# A nanobody against a helix-turn-helix domain from Oscillospiraceae

The surface this nanobody covered lay mostly along helices of its target, a helix-turn-helix domain protein from Oscillospiraceae. One stretch ran from polar Gln55 and Asp59 to hydrophobic Leu63, Val66 and Ala67. A second patch offered Ile17, Tyr20 and Lys21.

Target sequence: MKEVKSNVITGKEFKEIREYKGLSLRDVAKFCDVSPQLIGQIEQGKKYFTENNYQQIIDAMNLATVAKASGELEKHKGIKLTTNK

Starting nanobody: QVQLQESGGGLVQAGGSLRLSCAVSGSGLIINVMGWYRQAPGKQREFVASIPSSGKTLYRDSVKGRFTISRDNAKNTVYLQMNSLKPEDTAVYYCNARASNPRRLLREYDYWGQGTQVTVSS

The two are predicted to dock like this:
């Protein structure tokens, strides 16, 4: 029986979306406290999204998408560096 | 779909402040991120600020520390507080929403408002 949370995605779905958008693990990690290695492990099913990291990682992909579309991705030292990563 | 309406623009002297509002309506989609863009005459539209669902924010470097993007989910409204305005901030400001259908997450749509004029005089 599938849990009813229509806006929660799996690590596999996250990987598909990330790759479709042309974003690397490092691109996403620029915008959250989670390492590219952990994001990759979640994508592979070796680790799972938690309540503590899910929204942070999803928001990071959405911010990386905006940064890429705006030509800002390579300019960023990480938003987290200006707000203390 | 999603409809966006900006307000709050106007004429202000350099050093002044304005608060822009973007009312969001008609949503049947998941809004992934909201943002503000601006376009001066003869220039390409440029990114200003964005806010995803959790309230963390992204700014272009030239406005960081002067502009603050925020949201009020109860009012379905996104704001841009603009302080210490400079003549180079003069532009039409556009609200943007990037949104997806929860059943088809690979499809993302851009929605734009009509824009609000901000003019900063010396």
């Amino acid at each position: 029986m599938k849990e009813v949370k229509s806006n929660v995605i799996t690590g596999k779905e996250f990987k598909e979306i990330r790759e479709y958008k042309g974003l690397s693990l490092r691109d996403v990690a620029k915008f959250c406290d989670v390492s590219p290695q952990l994001i990759g492990q979640i994508e592979q099913g070796k680790k799972y999204f938690t309540e503590n990291n899910y929204q942070q990682i999803i928001d990071a992909m959405n911010l990386a998408t905006v940064a890429k579309a705006s030509g800002e991705l390579e300019k960023h030292k990480g938003i987290k560096l200006t707000t203390n990563k | 779909q999603v409809q966006l309406q900006e307000s709050g623009g106007g004429l202000v002297q350099a050093g002044g402040s304005l608060r822009l509002s973007c009312a969001v309506s008609g949503s049947g989609l998941i809004i992934n991120v909201m943002g503000w863009y601006r376009q001066a005459p003869g220039k390409q539209r440029e990114f200003v600020a964005s806010i995803p669902s959790s309230g963390k924010t992204l700014y272009r470097d030239s406005v960081k520390g002067r502009f603050t993007i925020s949201r009020d989910n109860a009012k379905n409204t996104v704001y841009l507080q603009m302080n210490s305005l400079k003549p180079e901030d003069t532009a039409v400001y556009y609200c943007n929403a990037r949104a997806s259908n929860p059943r088809r997450l690979l499809r993302e749509y851009d929605y734009w408002g009509q824009g609000t004029q901000v003019t900063v005089s010396s």

All structures and binding outcomes here were computed, and none was measured. Residues are numbered sequentially along each chain, without an antibody numbering scheme.

At the start, the binder's CDR1 and CDR2 loops and framework Phe47 met the first stretch, while CDR3 met the second patch. Each trial mutated the running best and was compared with it.

## The CDR3 patch

In trial 1, Leu105→Thr decreased predicted affinity. The CDR3 leucine had rested against the target's Ile17, which the shorter, more polar threonine hardly reached. That lost hydrophobic contact probably outweighed a new backbone hydrogen bond between binder Asp61 and target Gly78. The starting design remained the running best.

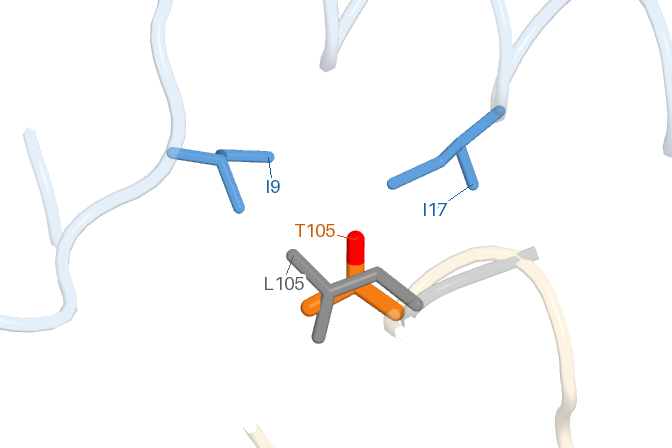
Leu105→Thr near the target's Ile9 and Ile17, with the old side chain in gray, the new one in orange and target residues in blue. Only one of the repeated predictions is pictured each time, with dashes for its possible hydrogen bonds; a bond that most other predictions lack is treated as absent in the text.

## CDR2 and the target's Asp59

Ser54→Gly, in trial 2, was computed to be favorable and was carried forward. The serine had hydrogen-bonded to the target's Asp59, and glycine kept that link through its backbone. Glycine's flexibility may have let the loop fit the aspartate more comfortably. Binder Arg71 and Asn76 also came to touch the target's Met1.

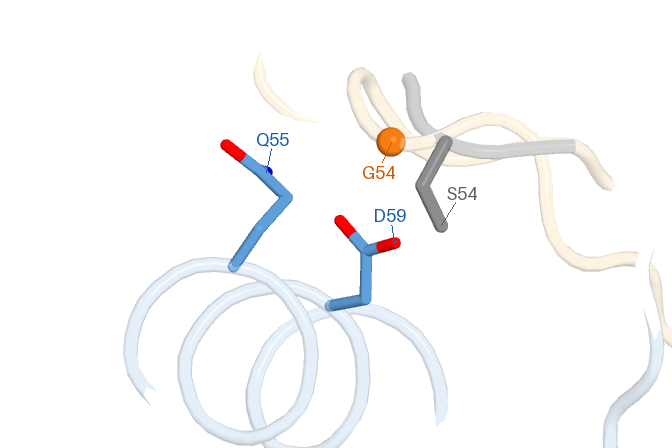
Ser54→Gly beside the target's Gln55 and Asp59.

Trial 3 combined Pro52→Ala with Lys56→Arg, and predicted affinity increased. Alanine preserved proline's packing against the target's Asp59 and Leu63. Lysine had touched the target's Thr83, whereas arginine formed a salt bridge with its Asp33 and hydrogen bonds with its Gln56 and Asp59, the latter involving backbone. The backbone of binder Gly55 also bonded to Asp59. This richer polar network plausibly helped, although the two mutations' effects could not be separated. Both joined the running best.

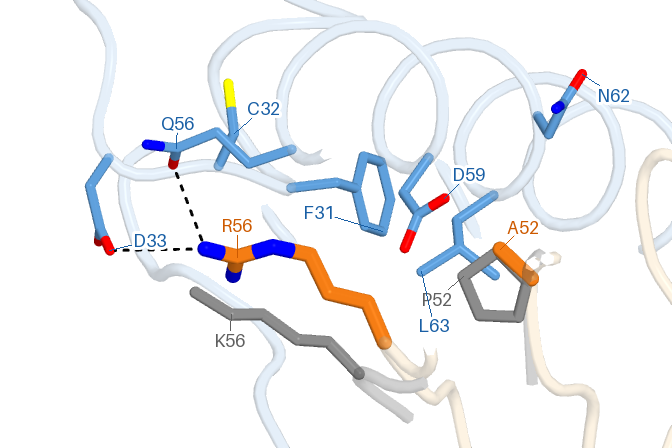
Pro52→Ala and Lys56→Arg among target residues including Asp33, Gln56, Asp59 and Leu63.

## Around the central helix

With Asn32→His and Arg107→Phe in trial 4, predicted affinity was essentially unchanged. In CDR1, histidine still leaned on the target's Asn62 but lacked the asparagine's backbone hydrogen bond. In CDR3, phenylalanine only grazed the target's Tyr20, where arginine had made no lasting contact. Neither was kept.

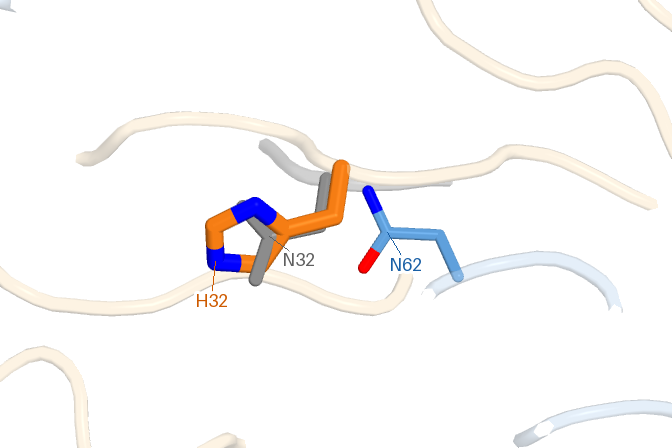
Asn32→His beside the target's Asn62.

Trial 5, Gly28→Lys with Ser53→Phe, was also computed to be neutral and was set aside. CDR1 position 28 stayed clear of the target. Phenylalanine could not replace the serine's hydrogen bond to target Gln55, and binder Gly55 and Arg56 lost their backbone bonds to Asp59. New packing of binder Val33 on target Asn62, and of Leu105 on target Ile9, may have compensated.

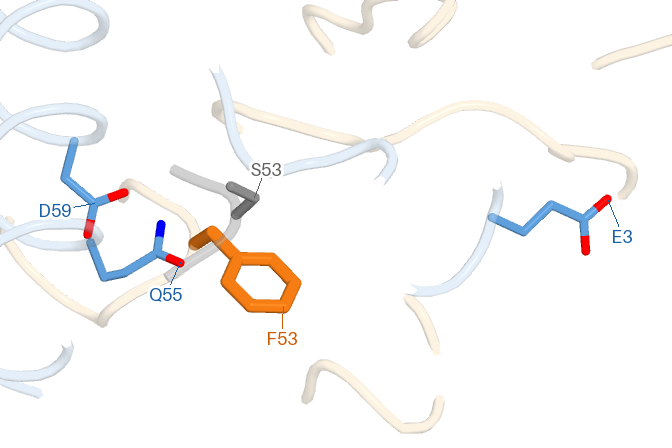
Ser53→Phe with the target's Glu3, Gln55 and Asp59.

Leu58→Phe and Pro102→Ala left predicted affinity about level in trial 6, and neither was retained. The CDR2 leucine had nestled against the target's Phe31, Ala67 and Leu81. Phenylalanine held those contacts and reached Glu72 as the binder shifted, suggesting room for a larger hydrophobic group. In CDR3, alanine gave up proline's faint touch on target Asn7.

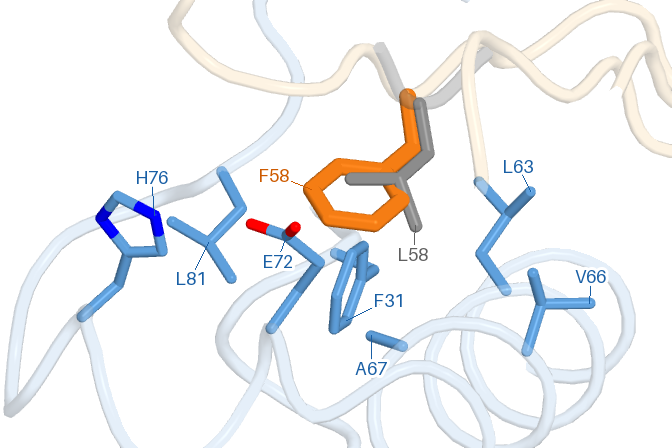
Leu58→Phe among target residues including Phe31, Ala67, Glu72 and Leu81.

## The rim and neighboring loop positions

Trial 7 introduced Ile30→Val and Tyr59→Phe, with no appreciable change in predicted affinity. The CDR1 isoleucine had only brushed the target's Val4 and Asn7, and valine made no stable contact. Binder position 59 engaged the target in neither form. The binder's placement moved, but the running best stood.

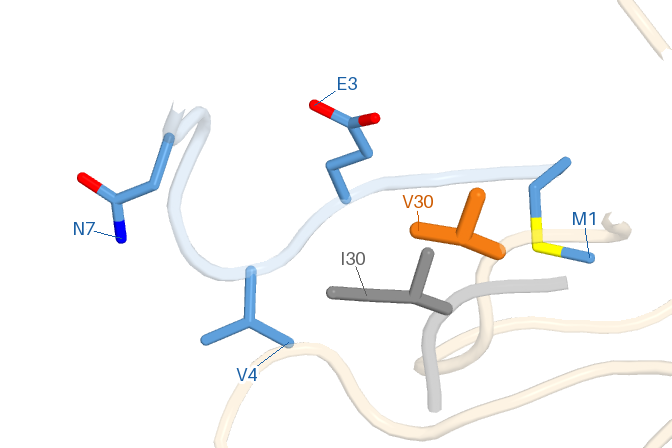
Ile30→Val near the target's Met1, Glu3, Val4 and Asn7.

Ser53→Asn alone, in trial 8, was computed to be neutral and was not adopted. The hydrogen bond to target Gln55 disappeared, as did the backbone bonds from binder Gly55 and Arg56 to Asp59. Those bonds evidently mattered less than their appearance suggested.

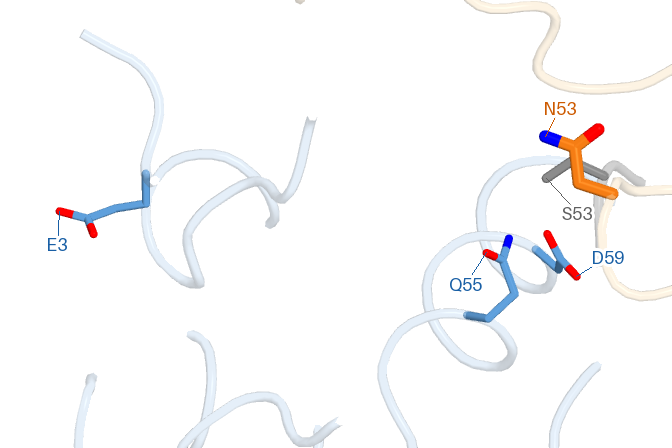
Ser53→Asn with the target's Glu3, Gln55 and Asp59.

Predicted affinity held steady in trial 9 under Val33→Ala and Leu106→Tyr. In CDR1, alanine retained only a trace of valine's contact with target Val66. Tyrosine covered the target's Ile17 and Tyr20 as leucine had, so an aromatic ring seemed acceptable there. The pair was not carried forward.

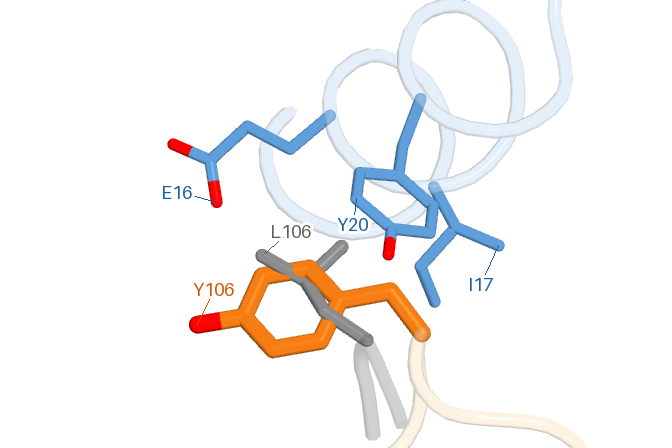
Leu106→Tyr beside the target's Glu16, Ile17 and Tyr20.

In trial 10, Ile31→Pro was computed to be unfavorable and was dropped. Neither side chain held a contact with the target, so contacts did not explain the result. Proline restricts the backbone and may have disturbed the shape of CDR1.

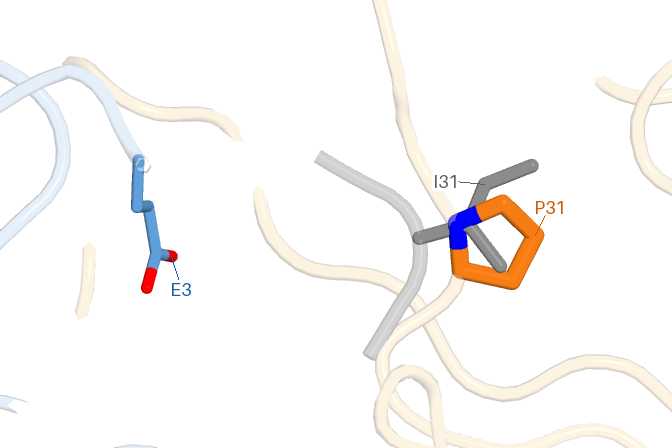
Ile31→Pro near the target's Glu3.

Ser27→Phe together with Ala52→His sharply decreased predicted affinity in trial 11, and both were discarded. The variant could not be placed reliably on the target. Binder Ser27 had made no lasting contact, while Ala52 had sat against the target's Asp59 and Leu63. Crowding by histidine, bulkier than alanine or proline, was a plausible cause, though the CDR1 mutation could have contributed.

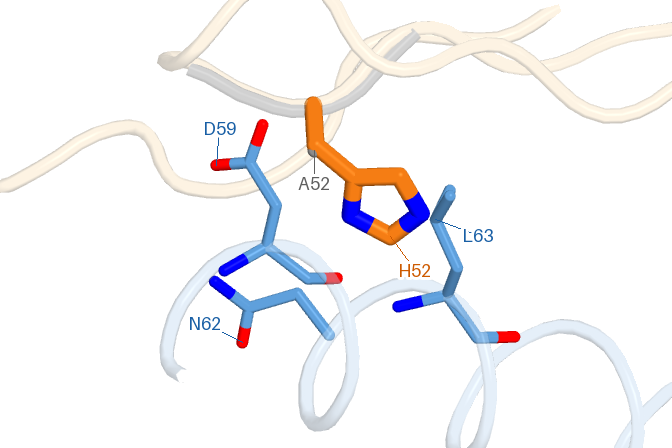
Ala52→His, laid onto the earlier design's pose, with the target's Asp59, Asn62 and Leu63.

Trial 12 paired Ser53→Thr with Tyr59→Phe and made little difference to predicted affinity, leaving the running best in place. Despite its hydroxyl, threonine lost the bond to target Gln55, and the neighboring backbone bonds to Asp59 vanished again. Binder position 59 remained out of contact.

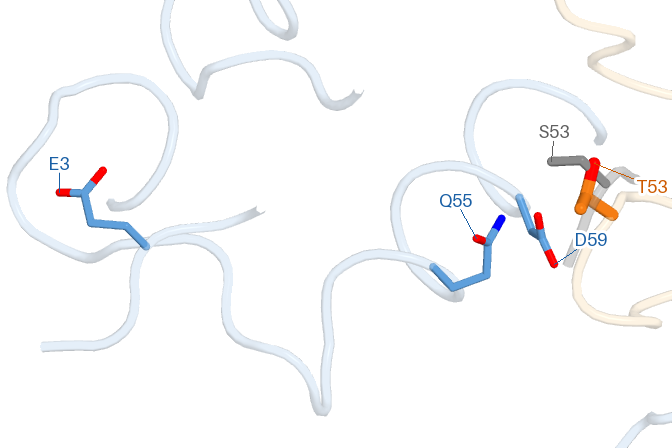
Ser53→Thr with the target's Glu3, Gln55 and Asp59.

## Hydrophobic contacts and their surroundings

For Ile31→Phe with Leu106→Glu, in trial 13, predicted affinity decreased and the pair was rejected. The binder shifted, and glutamate abandoned leucine's packing on the target's Ile17 and Tyr20. A charged group probably suited that patch less well than leucine or tyrosine. Binder position 31 still made no stable contact, but its earlier sensitivity meant it could share the blame.

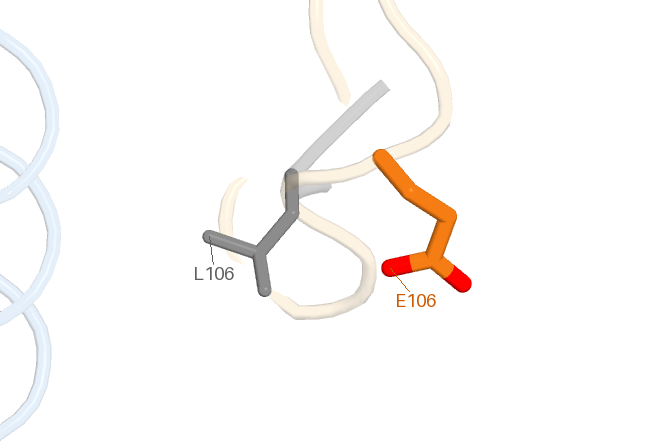
Leu106→Glu, with the old binder laid onto the new pose and no target residue close enough to be drawn.

Gly28→Asn and Leu58→Arg were computed to be strongly unfavorable in trial 14, and neither was kept. No dependable binding arrangement emerged. Position 28 had lain off the interface and accepted lysine, so suspicion fell on the arginine. It would have brought a charge among the target's Phe31, Ala67 and Leu81, where leucine and phenylalanine had both fitted.

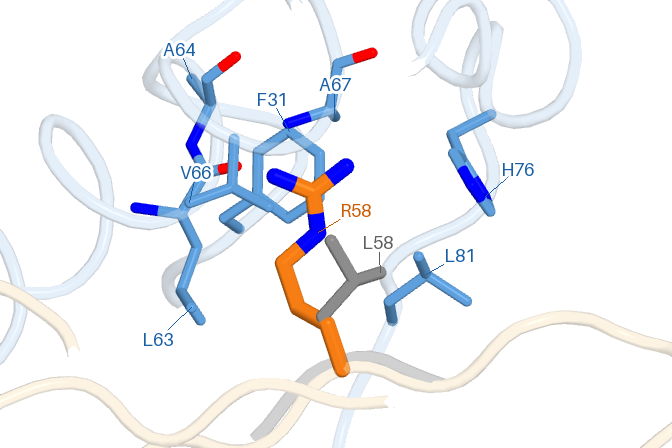
Leu58→Arg, laid onto the earlier design's pose, among target residues including Phe31, Leu63, Ala67 and Leu81.

Trial 15 brought Val33→Ala together with Asp110→Gln, and predicted affinity increased, making this the running best. Alanine again had only slight contact with target Val66, and CDR3 position 110 had no lasting contact before or after. The contacts offered no clear explanation, although the binder did shift. Since Ala33 had been part of a neutral pair earlier, removing the aspartate's charge may have mattered, alone or in combination.

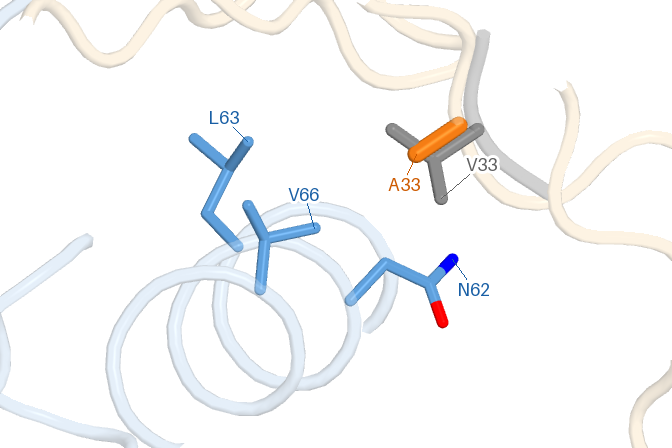
Val33→Ala near the target's Asn62, Leu63 and Val66.

In trial 16, Arg56→Gly with Arg98→Phe was computed to be unfavorable and was not retained. Glycine kept a backbone bond to target Asp59 but lost arginine's packing there and its hold on Gln56. In CDR3, phenylalanine settled on the target's Thr65, Val66 and Ala69, which Arg98 had only skimmed, and the binder moved. The new packing apparently failed to repay the losses, though neither mutation was tested alone.

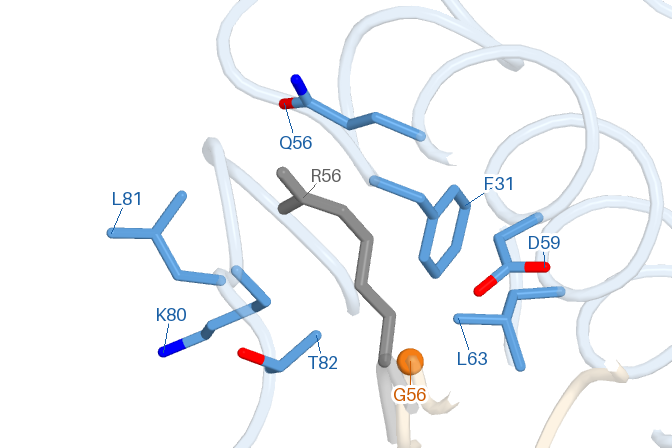
Arg56→Gly among target residues including Gln56, Asp59 and Leu63.

## What this surface wants

The best design came from trial 15 and carried Val33→Ala, Pro52→Ala, Ser54→Gly, Lys56→Arg and Asp110→Gln. Its predicted affinity was far above that of the start, and its interface was modelled with confidence.

Final nanobody: QVQLQESGGGLVQAGGSLRLSCAVSGSGLIINAMGWYRQAPGKQREFVASIASGGRTLYRDSVKGRFTISRDNAKNTVYLQMNSLKPEDTAVYYCNARASNPRRLLREYQYWGQGTQVTVSS

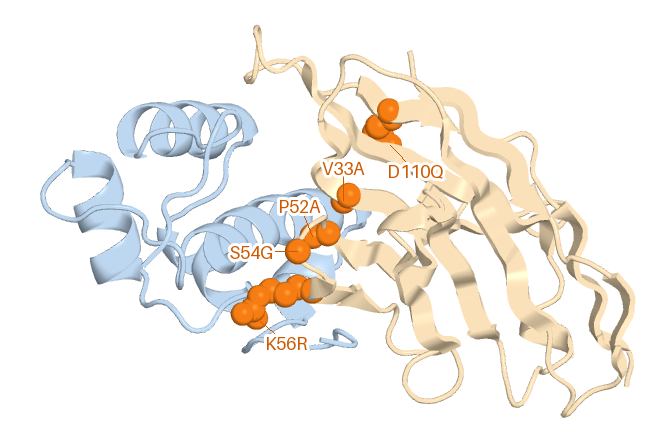
The whole final complex, with the target in pale blue, the binder in pale orange and side chains that differ from the start as orange spheres.

The predictions favored a compact CDR2 around the target's Asp59: a small residue at binder position 52, glycine at 54 offering its backbone, and arginine at 56 reaching target Gln56. The arginine's salt bridge to Asp33 did not persist in the final model. Binder position 53 accepted varied side chains.

They also favored hydrophobic cover, with leucine or phenylalanine at binder position 58 by target Phe31 and Ala67, leucine at 105 on Ile17, and leucine or tyrosine at 106 on Ile17 and Tyr20. Ala33 and Gln110 were favored as a pair. Binder Phe47 on Val66 and the salt bridge from Glu108 to target Lys21 were present at both start and finish but went untested.

The clearest things to avoid, by these predictions, were threonine at binder position 105 and proline at 31. Paired mutations also cautioned against bulk at 52, charge at 58 or 106, and removing the side chain at 56.